Nanobody design against bacterial ribosomal protein bS16

The target is bS16, a protein of the small subunit of the bacterial ribosome. The site lies in its C-terminal half, on two helical stretches and the loop between them.

Target sequence: MSVKLRLTRMGNKKRSFFRIVATNTASRRDGRPLEFLGYYNPQVSPADIKIDTDKVQKWMDLGAEMSDTVRSLMKQYAKKADA

Starting nanobody: QVQLVESGGGLVQAGGSLRLSCAASGRTSSLYIMGWFRQAPGKEREIVGAISVRSGRTYYADSVRGRVTISRDYAQNTVYLQMNSLKPEDTAVYYCAATNAVAALYDLKESDFYYWGQGTQVTVSS

The two are predicted to dock like this:
Amino acid sequence: MSVKLRLTRMGNKKRSFFRIVATNTASRRDGRPLEFLGYYNPQVSPADIKIDTDKVQKWMDLGAEMSDTVRSLMKQYAKKADA
Amino acid sequence: QVQLVESGGGLVQAGGSLRLSCAASGRTSSLYIMGWFRQAPGKEREIVGAISVRSGRTYYADSVRGRVTISRDYAQNTVYLQMNSLKPEDTAVYYCAATNAVAALYDLKESDFYYWGQGTQVTVSS
Repeated sequence: MSVKLRLTRMGNKKRSFFRIVATNTASRRDGRPLEFLGYYNPQVSPADIKIDTDKVQKWMDLGAEMSDTVRSLMKQYAKKADA
Repeated sequence: QVQLVESGGGLVQAGGSLRLSCAASGRTSSLYIMGWFRQAPGKEREIVGAISVRSGRTYYADSVRGRVTISRDYAQNTVYLQMNSLKPEDTAVYYCAATNAVAALYDLKESDFYYWGQGTQVTVSS
């Protein structure tokens, strides 16, 4: 099974809100997530980011790939937690 | 903050073995990946291998595959690098590194690691 961690856009057309999800890359068309991992709300400053990093690392240890955007959020989130 | 202290380096004959230790202290419960890097004279620092501290899964660079083992002490925040069948080209400063960022073991880069030890010298004589 090939798994990718990605953002899925939610909210209305003017105010995007994103869920961070694990998805099966073989099922790209239907977009059904395997697991909810958190959210990213860029509508506020600073952006509201909440991530279950234990779940994320579980998928990474199983061989999942992160999208570039998810990878960037994970680094940003880790640096905030370290501060 | 996380502090990392390496130990166990030294001089060893080709074909010999050596075990390096990395003791972690501070906010260690936030760590996801610990790993070992090395830098030989005149070369760029390169990954040797890494361990996911939660799952225990390991990754090893091709250059050392089959000759090294990374393990963790359950009771201590200590990670080990067991090196066997050492060659003169293994001569390098070995660094322990760690990150609280989630990461893929098969695609680790130096920039993924936020905490670094000072390094320990390993010298393999022919």

All structures and binding changes come from computational modelling, and none has been measured. Each mutant is built on and compared with the template, the best design up to that point. Numbering is sequential along each chain, and residues belong to the nanobody unless marked as the target's.

Mutant 1. Arg27Asn + Tyr32Phe + Val102Tyr. In CDR1, Arg27 hydrogen-bonds to the backbone of target Ala81, and Tyr32 to target Thr53 and Asp54. Val102 in CDR3 packs against target Thr53, Val56, Gln57 and Met74. The mutant ranks far lower, with no reliable docking. Losing the hydroxyl at 32 and crowding the valine's patch are both plausible causes.

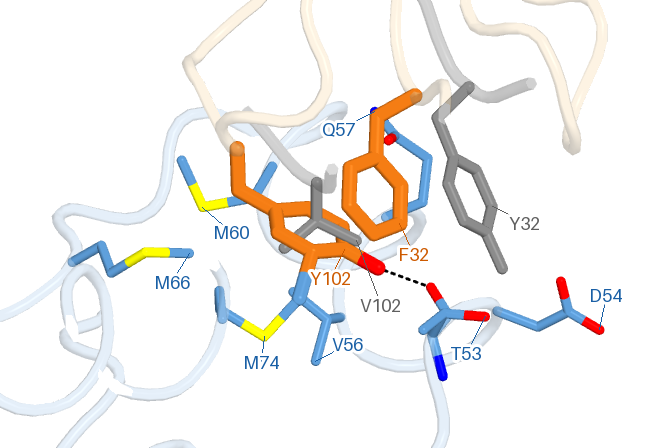
Val102Tyr and Tyr32Phe near target Thr53, Asp54, Gln57 and Met74, with old side chains gray, new ones orange and target residues blue. Each close-up shows one of several predicted models, with close polar atoms joined by dashes; the discussion ignores those that don't recur across predictions.

Mutant 2. Ser30Arg. This CDR1 serine has no steady contact with the target. Predicted binding is weaker. The arginine finds no lasting partner either. Val102 gains contact with target Met60, but Ser55, Arg57 and Tyr106 lose contacts around target Asp61 and Ala64, suggesting a small shift in the pose.

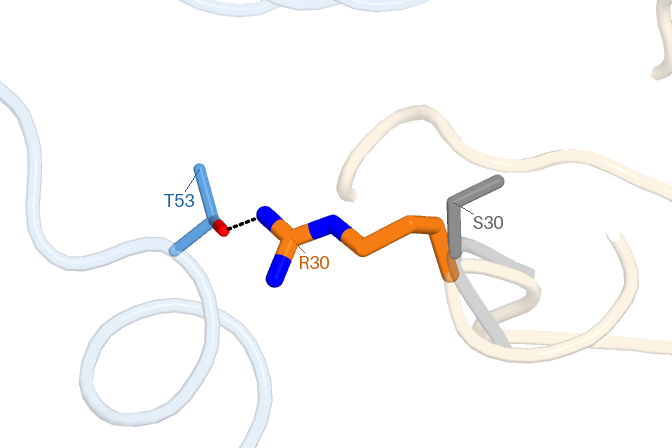
Ser30Arg beside target Thr53.

Mutant 3. Asn100Tyr + Ala101Met + Ala104Pro, all in CDR3. Asn100 hydrogen-bonds to the backbone of target Ala78, while the alanines only graze the surface. The result is a poorer predicted binder. Tyr100 reaches target Ala78 and Asp82, Met101 packs on target Arg71 and Lys75, and Pro104 on target Met60 and Met66. However, Tyr32 loses some of its hold on target Asp54, and Ala103 its backbone hydrogen bond to target Gln57. The added bulk may pull the nanobody away from that helix.

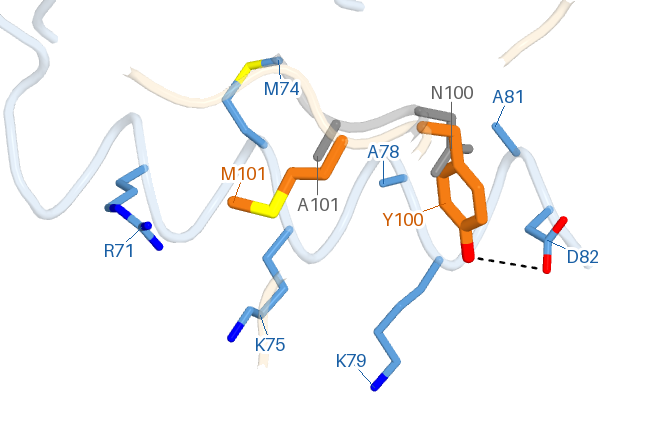
Asn100Tyr and Ala101Met with target Arg71, Lys75, Ala78 and Asp82.

Mutant 4. Ser55Glu + Asn100Gln + Tyr115Phe. Ser55 in CDR2 hydrogen-bonds to target Asp61, Asn100 to the backbone of target Ala78, and Tyr115 in CDR3 to target Asp82. Predicted binding is greatly reduced, and the model cannot place the nanobody with confidence. Glu55 would bring negative charge toward an aspartate, and Phe115 lacks the bonding hydroxyl; either could contribute.

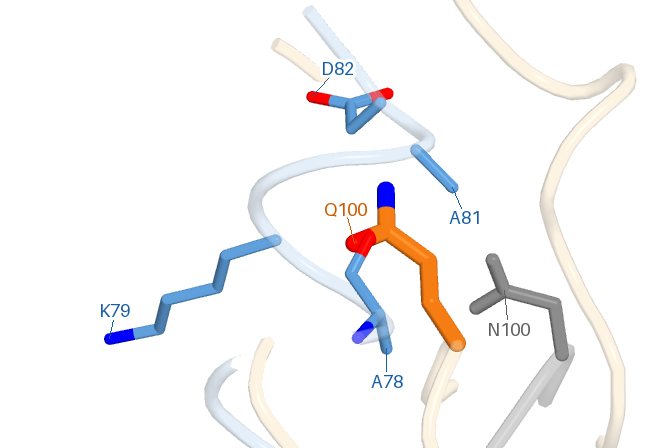
Asn100Gln with target Ala78, Lys79, Ala81 and Asp82.

Mutant 5. Ala101Asp + Tyr106Phe + Tyr114Leu. In CDR3, Ala101 brushes target Gln57 and Ala78, Tyr106 hydrogen-bonds to the backbone of target Gly63 and Ala64, and Tyr114 rests on target Lys79. This combination ranks much worse and yields no dependable complex. Burying a charge at 101 could be costly, as could losing the ring at 114.

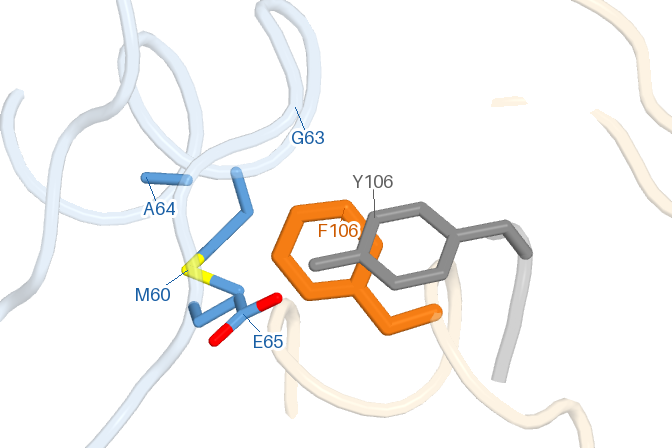
Tyr106Phe, overlaid on the template's pose, near target Met60, Gly63, Ala64 and Glu65.

Mutant 6. Arg54Lys + Arg57Lys + Tyr106Arg. In CDR2, Arg54 forms a salt bridge with target Asp54, and Arg57 packs on target Asp61 and hydrogen-bonds to its backbone. Tyr106 bonds to the target's loop. The mutant ranks lower. Both lysines preserve the arginines' contacts, but Arg106 hardly reaches the loop. Val102 also loses target Thr53, and Tyr115 its bond to target Asp82, so the cost may be spread across the interface.

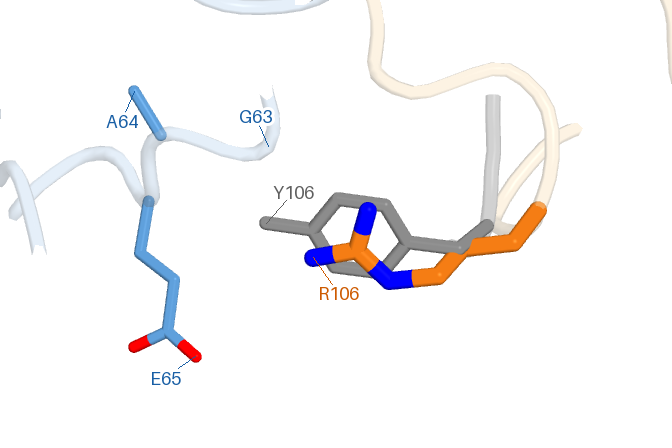
Tyr106Arg beside target Gly63, Ala64 and Glu65.

Mutant 7. Ser30Arg + Ser55Phe + Arg57Lys. Ser30 has no steady partner, while Ser55 and Arg57 both hydrogen-bond to target Asp61. Predicted binding is stronger, and this becomes the template. Phe55 packs on target Asp54, Gln57 and Lys58, Lys57 keeps only its packing on target Asp61, and Arg30 grazes target Ala81 and Asp82. A ring lying over the carbon stems of polar side chains could outweigh the lost hydrogen bonds. Ser30Arg alone ranks lower, which points toward Phe55, though no mutant isolates it.

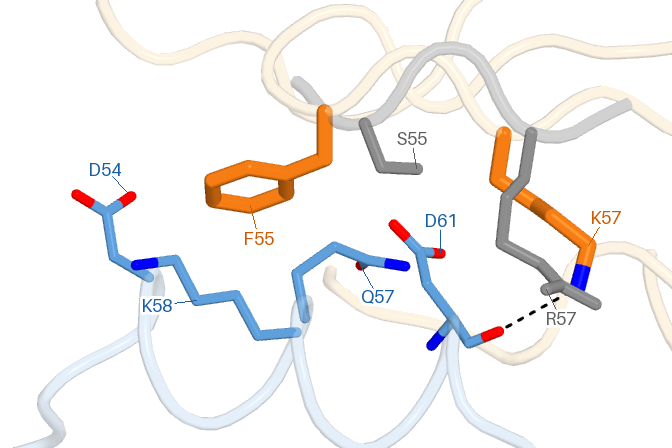
Ser55Phe and Arg57Lys with target Asp54, Gln57, Lys58 and Asp61.

Mutant 8. Asn100Ile. The asparagine hydrogen-bonds to the backbone of target Ala78. The mutant is a poorer predicted binder. Isoleucine packs on target Ala78 and Asp82, but its side chain cannot hydrogen-bond. A branched hydrocarbon probably suits this spot beside a carboxylate less well than a compact polar group.

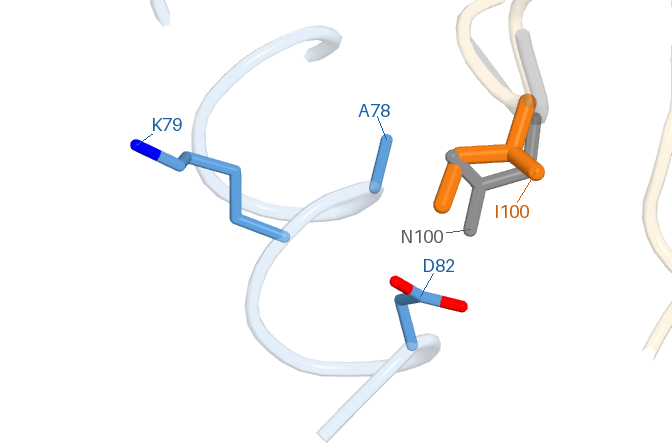
Asn100Ile with target Ala78, Lys79 and Asp82.

Mutant 9. Tyr32Lys + Ser52Gly + Phe55Trp. Tyr32 bonds to target Thr53 and Asp54, Ser52 in CDR2 bonds to target Asp61, and Phe55 covers target Asp54, Gln57 and Lys58. Predicted binding is far weaker, and the pose is uncertain. Lysine lacks the flat ring, glycine has no hydroxyl and tryptophan needs more room, so several contacts along one helix may be disturbed together.

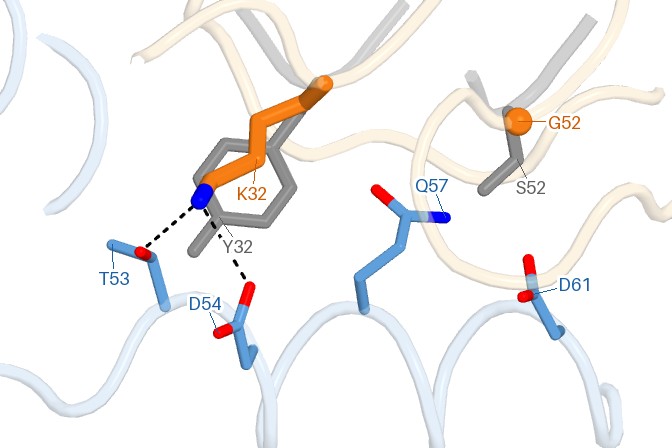
Tyr32Lys and Ser52Gly with target Thr53, Asp54, Gln57 and Asp61.

Mutant 10. Arg30His + Tyr32Trp + Phe55Asp. Arg30 lightly touches target Ala81 and Asp82, while Tyr32 and Phe55 both pack on target Asp54 and Gln57. The mutant ranks far worse, without a trustworthy binding mode. Asp55 would exchange a ring for a negative charge near the target's aspartates, and tryptophan probably cannot reproduce the tyrosine's hydrogen bonds.

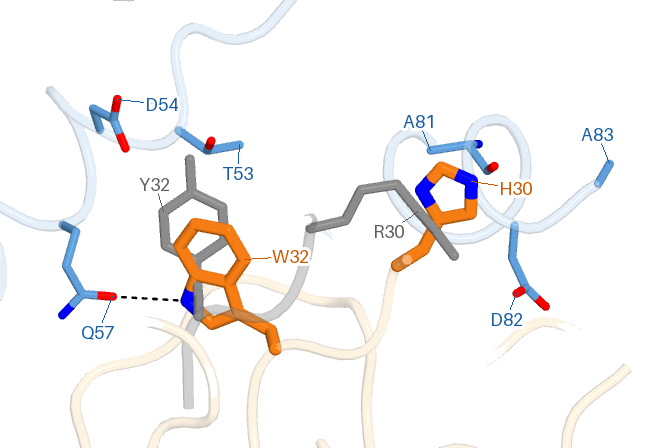
Tyr32Trp and Arg30His with target Thr53, Asp54, Gln57, Ala81 and Asp82.

Mutant 11. Tyr114Phe. In this template, the tyrosine only skims target Lys75, Ala78 and Lys79. Predicted binding is improved, and the mutation is carried forward. Phe114 packs on target Ala78 and Lys79, although Asn100 loses its bond to the backbone of target Ala78. Without the hydroxyl, the ring likely settles more easily against the alanine's methyl group and the lysine's carbon chain.

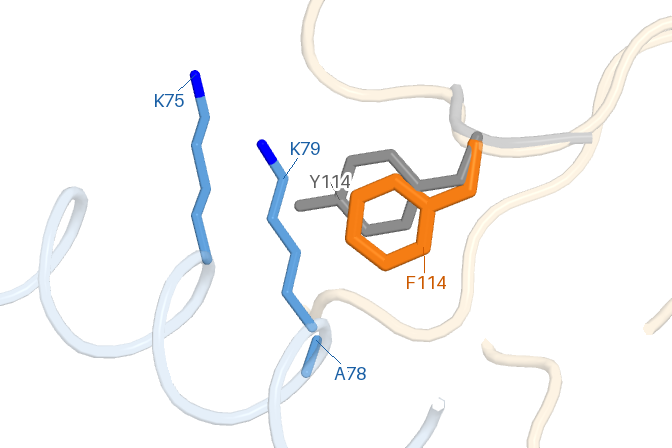
Tyr114Phe with target Lys75, Ala78 and Lys79.

Mutant 12. Tyr32Arg + Phe55Leu + Phe114Leu. Tyr32 and Phe55 lie against the target helix bearing Asp54 and Gln57, and Phe114 against target Ala78 and Lys79. The result is a much poorer predicted binder with no convincing pose. Aromatic packing is removed on both helices, and leucine's greasiness may not replace a broad, flat face. The individual costs cannot be separated.

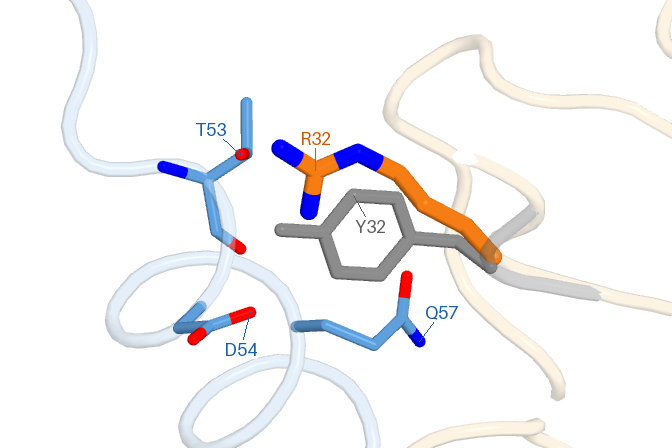
Tyr32Arg, overlaid on the template's pose, near target Thr53, Asp54 and Gln57.

Mutant 13. Ser52Thr + Val102Ser + Tyr106Asn. Ser52 hydrogen-bonds to target Asp61, Val102 sits among target Thr53, Val56, Gln57 and Met74, and Tyr106 now has only slight contact with the target's loop. Predicted binding is sharply reduced, leaving the nanobody's placement unresolved. A small polar serine in the valine's largely nonpolar patch is a likely cause, though the extra methyl at 52 might also interfere.

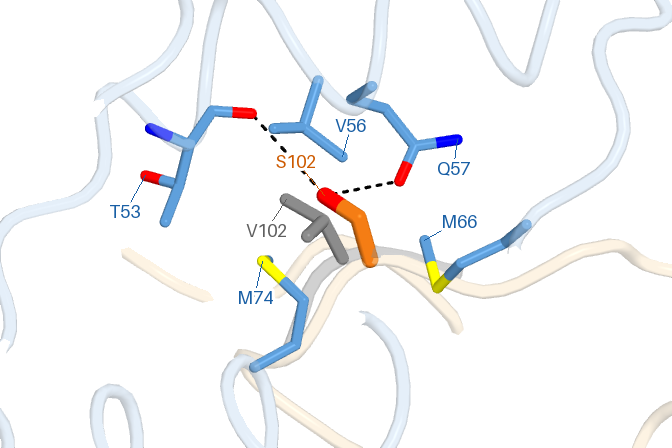
Val102Ser with target Thr53, Val56, Gln57, Met66 and Met74.

Mutant 14. Asn100Ser + Ala103Asn + Asp107Ser, all in CDR3. Here Asn100 hydrogen-bonds to target Asp82, the Ala103 backbone bonds to target Gln57, and Asp107 forms a salt bridge with target Arg71. The mutant ranks higher and becomes the template. Ser100 and Asn103 keep those hydrogen bonds, while Ser107 has no steady contact. Elsewhere, Arg30 gains packing on target Ala81, and Asp112 on target Lys75. The loop may seat better against the C-terminal helix, but the contacts do not show which mutation is responsible.

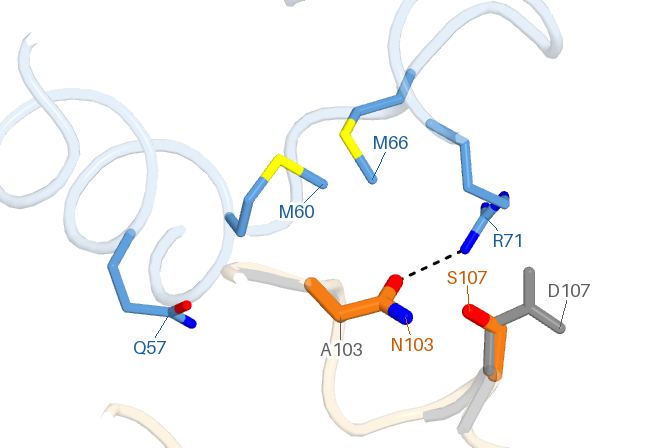
Ala103Asn and Asp107Ser with target Gln57, Met60, Met66 and Arg71.

Mutant 15. Tyr106Leu. The tyrosine hydrogen-bonds to the backbone of target Ala64. Predicted binding is essentially unchanged, and the template keeps Tyr106. Leucine makes no lasting contact, and Asp112 loses its packing on target Lys75. The bond to the target's loop seems to add little in this template.

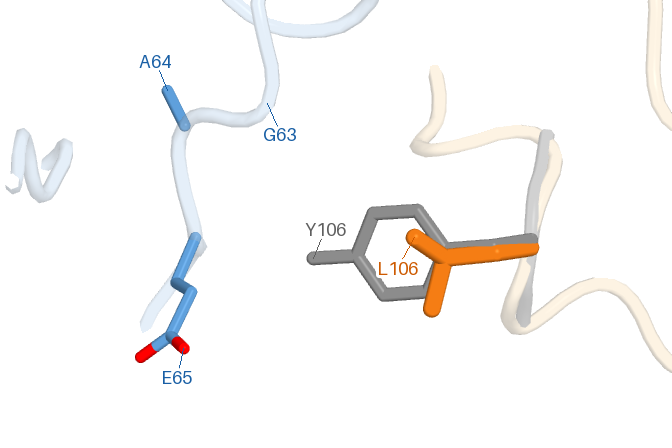
Tyr106Leu beside target Gly63, Ala64 and Glu65.

Mutant 16. Ser52Phe + Tyr106Lys + Phe114Met. Ser52 bonds to target Asp61, Tyr106 bonds to the backbone of target Ala64, and Phe114 packs on target Ala78 and Lys79. This mutant ranks far lower, and no credible complex emerges. Since position 106 tolerates leucine, suspicion falls more on the bulky ring replacing the hydroxyl at 52, or on the ring lost at 114.

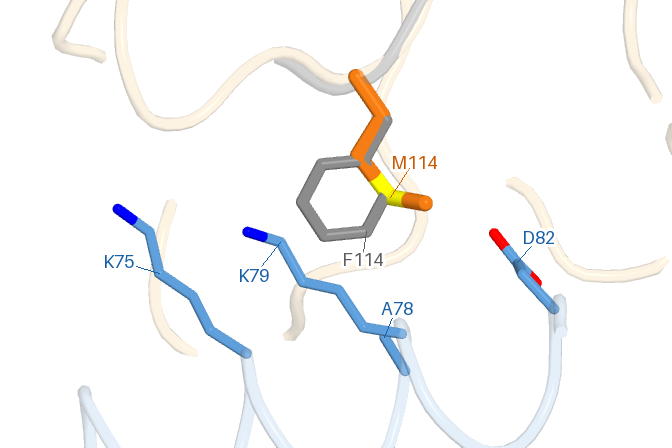
Phe114Met, overlaid on the template's pose, with target Lys75, Ala78, Lys79 and Asp82.

The best design is mutant 14, which carries Ser30Arg + Ser55Phe + Arg57Lys + Asn100Ser + Ala103Asn + Asp107Ser + Tyr114Phe. It ranks far higher than the starting nanobody, and its interface is predicted with confidence.

Final sequence: QVQLVESGGGLVQAGGSLRLSCAASGRTSRLYIMGWFRQAPGKEREIVGAISVRFGKTYYADSVRGRVTISRDYAQNTVYLQMNSLKPEDTAVYYCAATSAVNALYSLKESDFFYWGQGTQVTVSS

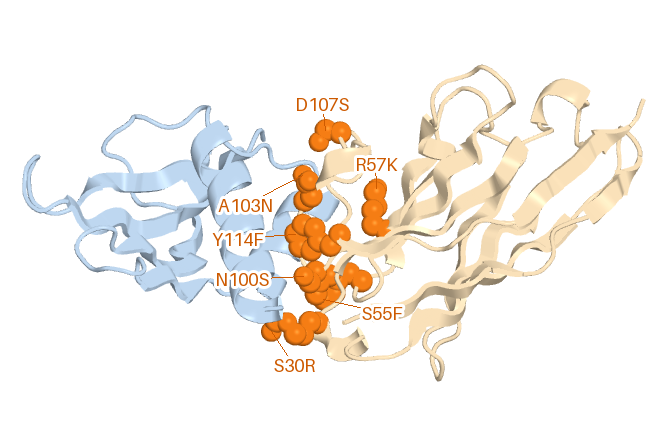
The whole final complex, with the target pale blue, the nanobody pale orange and side chains that differ from the start as orange spheres.

The predictions favor a binder that holds both helices. On the target's Thr53 to Asp61 stretch, Tyr32 supplies a ring and a hydroxyl, Phe55 an aromatic face, and Val102 a compact nonpolar group that also reaches target Met74. Ser52 offers target Asp61 a small hydrogen-bond donor, Arg54 offers target Asp54 a positive charge, and the backbone at 103 bonds to target Gln57.

On the C-terminal helix, the predictions prefer phenylalanine to tyrosine at 114, against target Ala78 and Lys79, and a small polar residue at 100. Ser100 and Tyr115 hydrogen-bond to target Asp82, Arg30 forms a salt bridge with it, and Asp112 pairs with target Lys75. Position 106, facing the loop, appears less demanding.

The predictions argue against bulky or nonpolar residues at 100, acidic residues at 55, and replacing Tyr32, Ser52, Val102 or the ring at 114. Apart from isoleucine at 100, these warnings rest on combined mutations, so they are less certain for any single position.